A tryptophan sits in a loop at the binding site of this NUDIX hydrolase from Chloroflexota, a site otherwise rich in phenylalanine and leucine. We approach it with a 64-residue minibinder. Every structure and binding outcome here is computed, and none is measured.

Target: MSSLTSFLARLRDRTLRRRKVAPKAKALLWDDSGAILLIKHPLETQWRLPGGFAAVDESVYDAVLRTIRELTGLQAINPIPIARVDESQFRPDAMYGDFFQMYATLFLVTRWEGDLRPVDINWGVRFFPGDRMPPNLHDEVSHALKALRAFEKTGMMQTY

Starting binder: MNYIAQFFMKGLPEDEKKLFEALRKSKVVSPEGQRKVFKENGFSEEDYEEKKDLFLFLLLVVYS

Mutations always refer to the binder. Each mutant is compared with the parent, the best design so far.

## Mutant 1: F8W+F57L

F8W+F57L is classified as affinity-reducing in the prediction. In the parent, binder F8 nestles among target F7, L8, L11, F99 and F100, while binder F57 meets target L4, M95 and Y96. The mutant has no reliable pose, so crowding by tryptophan and underfilling by leucine are only possibilities.

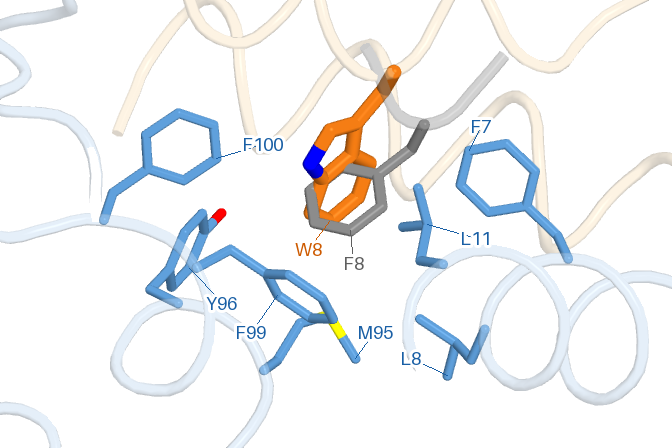
F8W (old side chain gray, new orange) is shown with target residues in blue, including F7, L11, F99 and F100. Dashes in these pictures mark polar contacts in a single prediction; some don't hold up in repeat predictions, and the text doesn't count them.

## Mutant 2: Y3E+F57L

With Y3E+F57L, the binder is predicted to underperform the parent. Binder Y3 hydrogen-bonds to target K20 and lies against target F100, where glutamate is a poor substitute for a ring. Again the pose is uncertain. F57L is shared with the previous mutant, but never appears alone.

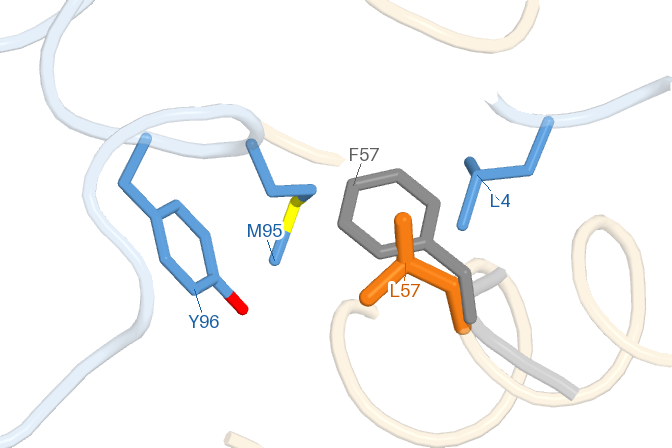
F57L is shown with target L4, M95 and Y96.

## Mutant 3: V61E+Y63I

The predicted consequence of V61E+Y63I is weakened binding. Binder V61 rests on target Y96, and binder Y63 on target H41 and W123. Adding charge or removing a ring could disturb this aromatic setting, though no dependable pose shows how.

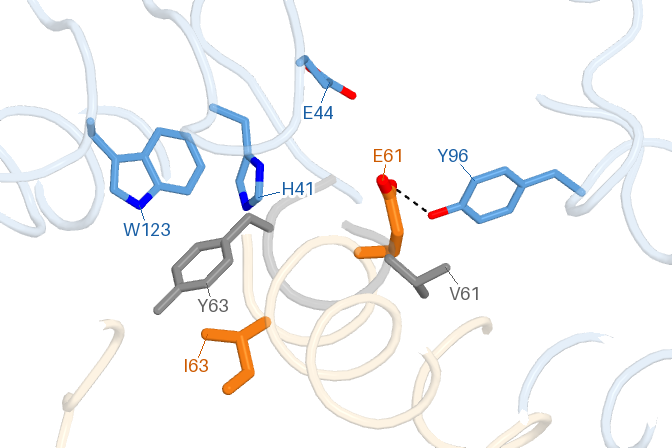
V61E+Y63I is shown with target H41, E44, Y96 and W123.

## Mutant 4: I4Y+F7E

Given I4Y+F7E, we expect diminished binding. Binder I4 touches target F53 and F100; binder F7 touches target L11, F99 and F100. The mutant cannot be placed confidently, but burying a carboxylate among such nonpolar residues is usually costly.

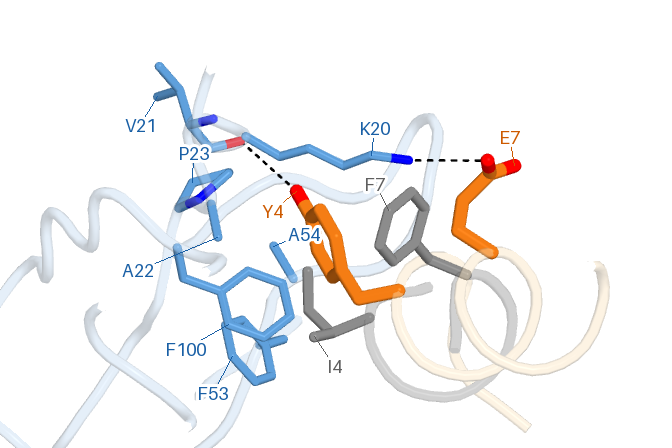
I4Y+F7E is shown with target K20, F53 and F100.

## Mutant 5: E50M+L59M

For E50M+L59M, predicted affinity roughly matches the parent's. Binder position 50 goes from grazing target S3 to a backbone hydrogen bond with it. Binder M59 only brushes target H41 and L43, loosening leucine's packing on the latter, and binder K27 loses its salt bridge to target D120. Gains and losses may cancel, and the parent stays.

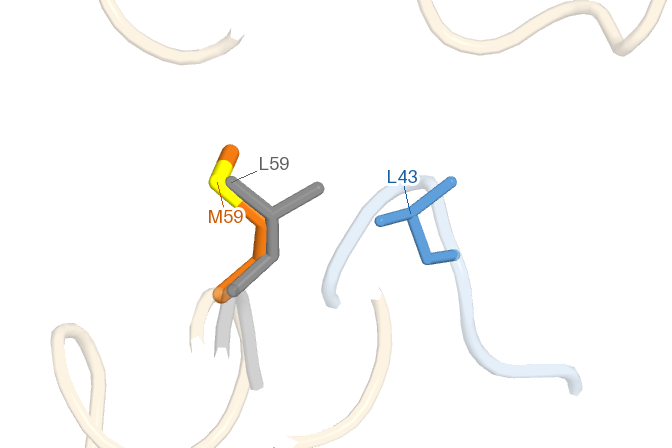
L59M is shown with target L43.

## Mutant 6: I4V+L60I

Judged against the parent, I4V+L60I has a far firmer predicted hold. Binder V4 keeps target F53 and F100, while position 60 trades target H41 for L43 and keeps E44. Backbone hydrogen bonds appear from binder Y3 to target A54 and binder L59 to target H41, although the K27 salt bridge goes. These modest changes in shape may let the backbone seat better. Both mutations carry forward.

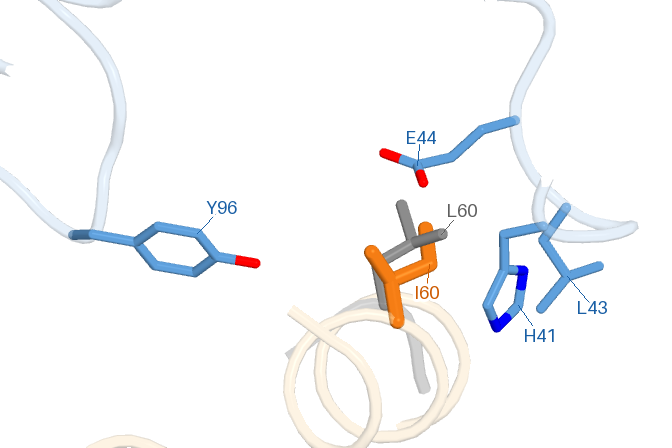
L60I is shown with target H41, L43, E44 and Y96.

## Mutant 7: N2V+Y3H

N2V+Y3H is classed as strongly affinity-reducing in the prediction. Binder position 2 shifts from target F53 to A55. Binder H3 merely skims target V56, losing tyrosine's packing on target F100 and its backbone bond to target A54. New contacts elsewhere apparently cannot compensate.

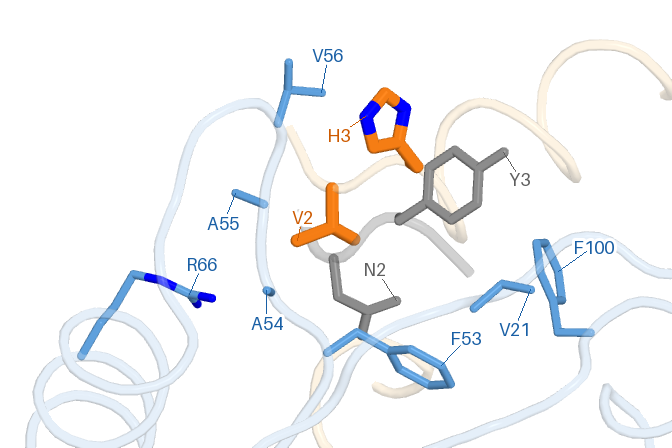
N2V+Y3H is shown with target F53, A54, A55, V56 and F100.

## Mutant 8: L12M+L54I

Assessed computationally, L12M+L54I falls far below the parent. Binder L12 leans on target F7, whereas methionine finds no stable partner. Binder I54 keeps target L4 and F7 and adds S3. Lost packing at position 12 may matter, as may isoleucine's poorer fit to a helix.

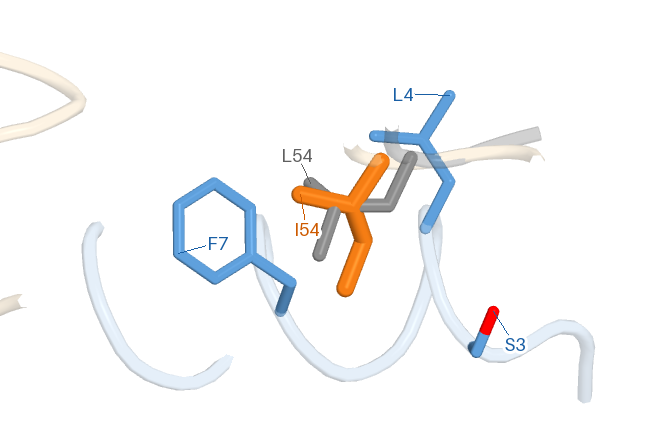
L54I is shown with target S3, L4 and F7.

## Mutant 9: E50D+L59F

The modelled consequence of E50D+L59F is greatly weakened binding. Binder D50 adds a side-chain hydrogen bond to target S3. Binder F59 still meets target L43 but loses the backbone bond to target H41, and binder I60 and Y63 lose target E44 and L71, respectively. The larger ring may displace this end of the helix.

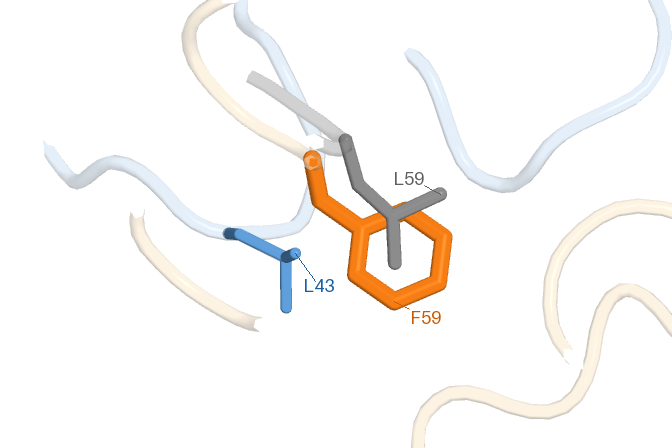
L59F is shown with target L43.

## Mutant 10: N2S+V29T

Given N2S+V29T, we expect sharply diminished binding. Binder S2 retains target F53. Binder position 29 keeps target P42 and exchanges N122 for L43, while binder Y63 loses target L71. Threonine brings a hydroxyl to nonpolar neighbours, but these small shifts do not readily explain so large a drop.

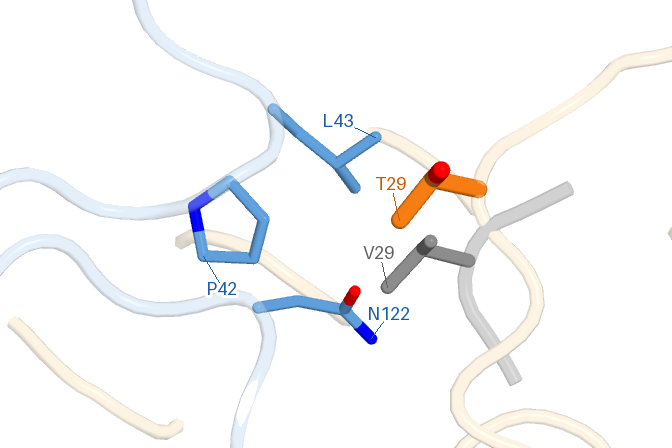
V29T is shown with target P42, L43 and N122.

## Mutant 11: G11N+K27H

With G11N+K27H, predicted affinity rises above the parent's. Where glycine scarcely reaches the target, binder N11 packs against target F7 and L11 and hydrogen-bonds to R14. Binder H27 keeps lysine's contact with target D120, adding a hydrogen bond there and a backbone-mediated one to target N122. Either polar anchor could help, and both mutations carry forward.

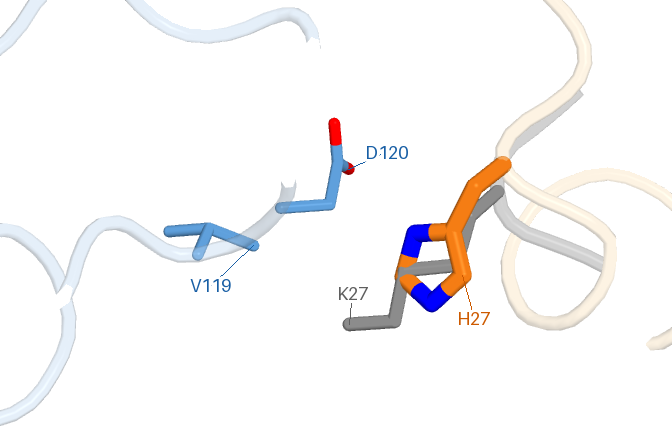
K27H is shown with target V119 and D120.

## Mutant 12: Y3E+L54F

Against the parent, Y3E+L54F has a far looser predicted hold. Binder E3 keeps target V56 but loses F100 and the backbone bond to A54, echoing histidine here. Binder F54 keeps target L4 and F7 but loses S3, and binder E50's bond to that serine disappears. Both helices seem less well seated.

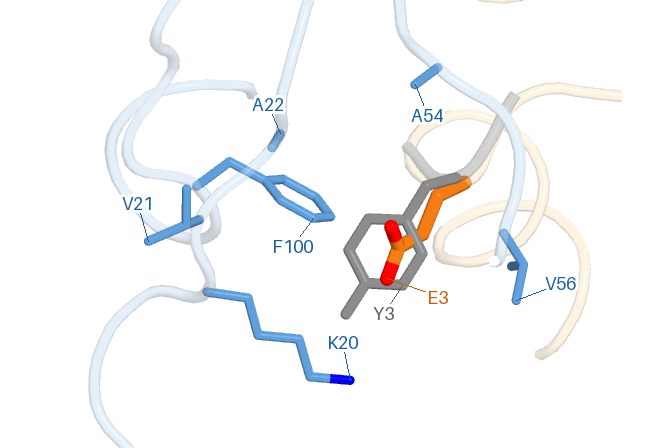
Y3E is shown with target K20, A54, V56 and F100.

## Mutant 13: F7L+S64P

The prediction classes F7L+S64P as strongly affinity-reducing. Binder F7 contacts target T15, F99 and F100; binder S64 hydrogen-bonds to target Y96 and the backbone of target F53. Leucine removes a ring, and proline has neither hydroxyl nor backbone NH. Without a trustworthy pose, either remains a suspect.

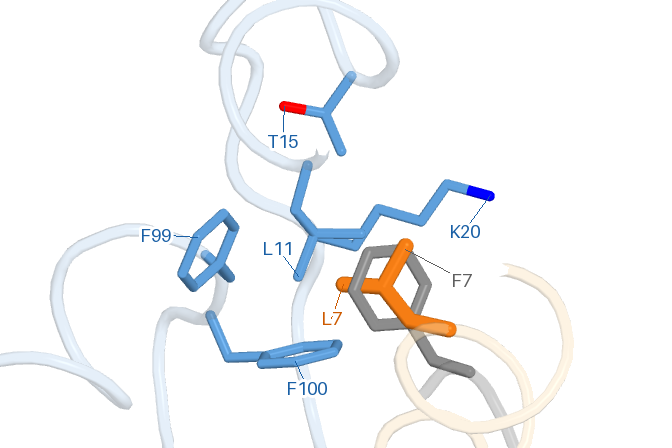
F7L is shown with target L11, T15, K20, F99 and F100.

## Mutant 14: F7W+H27G

With F7W+H27G, the binder is predicted to trail the parent. Binder W7 keeps phenylalanine's partners and adds target L11 and K20. Binder G27 hardly reaches target D120 and N122, giving up both hydrogen bonds. That loss may outweigh the extra packing, although tryptophan itself could be unfavorable.

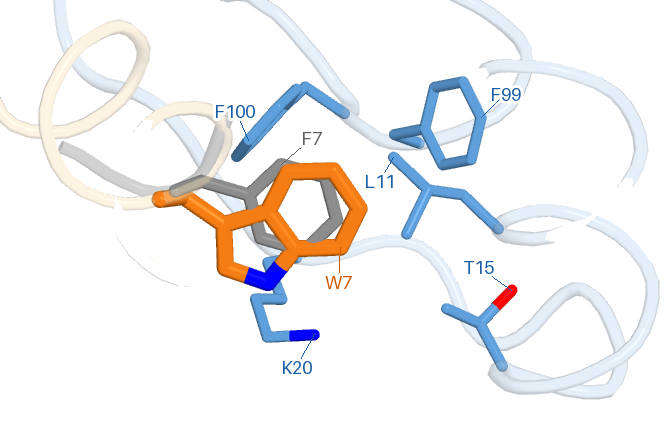
F7W is shown with target L11, T15, K20, F99 and F100.

## Mutant 15: A22G+L56N

The predicted consequence of A22G+L56N is strengthened binding. Binder position 22 has no lasting target contact before or after, and binder N56 meets target L43 as leucine does. Binder V29 gains target L43 and binder I60 gains target H41, while binder H27 loses its hydrogen bond to target D120. The contacts offer no clear explanation. Both mutations carry forward.

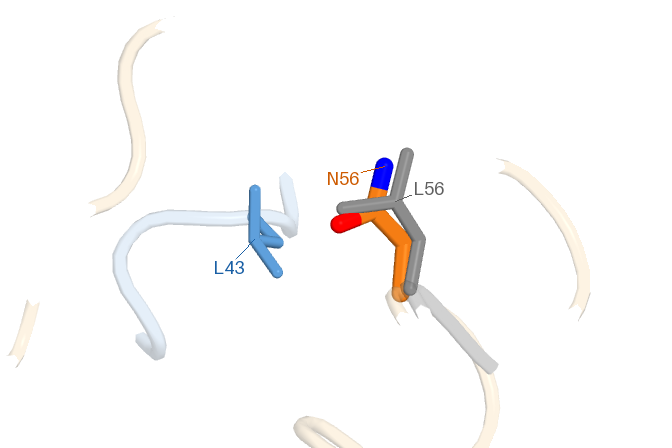
L56N is shown with target L43.

## Mutant 16: H27L+S64Q

Given H27L+S64Q, we expect diminished binding. Binder L27 keeps target D120 but loses V119 and the bond to N122. Binder Q64 retains target F53 but hydrogen-bonds to target E44 instead of Y96. Histidine and the shorter serine may simply fit these polar partners better.

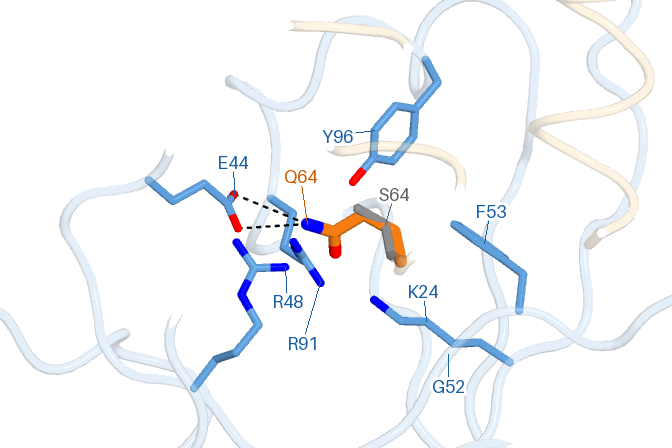
S64Q is shown with target E44, R48, F53 and Y96.

## Mutant 17: N56D+I60L

For N56D+I60L, predicted affinity falls far below the parent's. Both positions keep their partners: target L43 for position 56, and target H41, L43 and E44 for position 60. Elsewhere, binder Y63 loses target H41 and binder F7 loses target L11. Aspartate may be unwelcome near target E44, or leucine may seat the helix differently; the pair cannot separate these ideas.

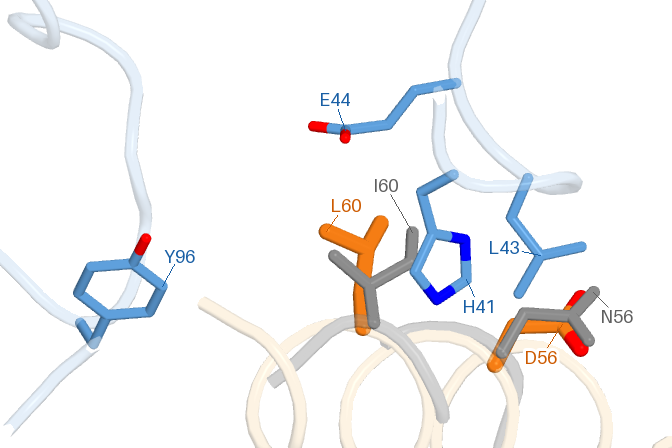
N56D+I60L is shown with target H41, L43, E44 and Y96.

## What the target wants

The best design is mutant 15, carrying I4V+G11N+A22G+K27H+L56N+L60I. It is predicted to bind far better than the start, with a confidently modelled interface.

Final binder: MNYVAQFFMKNLPEDEKKLFEGLRKSHVVSPEGQRKVFKENGFSEEDYEEKKDLFNFLLIVVYS

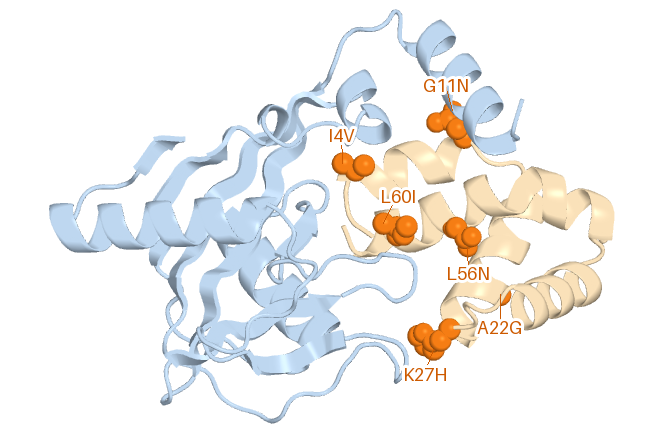
The final complex shows the target in pale blue, the binder in pale orange and the side chains changed from the start as orange spheres.

The predictions favor a hydrophobic core built from two binder helices. In the first, Y3, F7 and F8 supply rings and V4 a compact side chain for the target surface around F53, F99 and F100. In the last, L54 and F57 cover target L4, V61 meets target Y96, L59 and I60 fit the target's H41–E44 loop, and Y63 reaches target W123.

Around that core, they favor polar residues: binder N11 for target R14, H27 for target D120 and N122, uncharged N56 beside target L43, and a small S64 for target Y96. Backbone bonds to target S3, H41, F53 and A54 appear worth preserving.

They disfavor mutants that put acids at binder positions 3, 7, 56 or 61, enlarge positions 8, 54 or 59 to bigger aromatic side chains, or replace H27 or S64. Because every mutation comes with a partner, these preferences are inferences from pairs.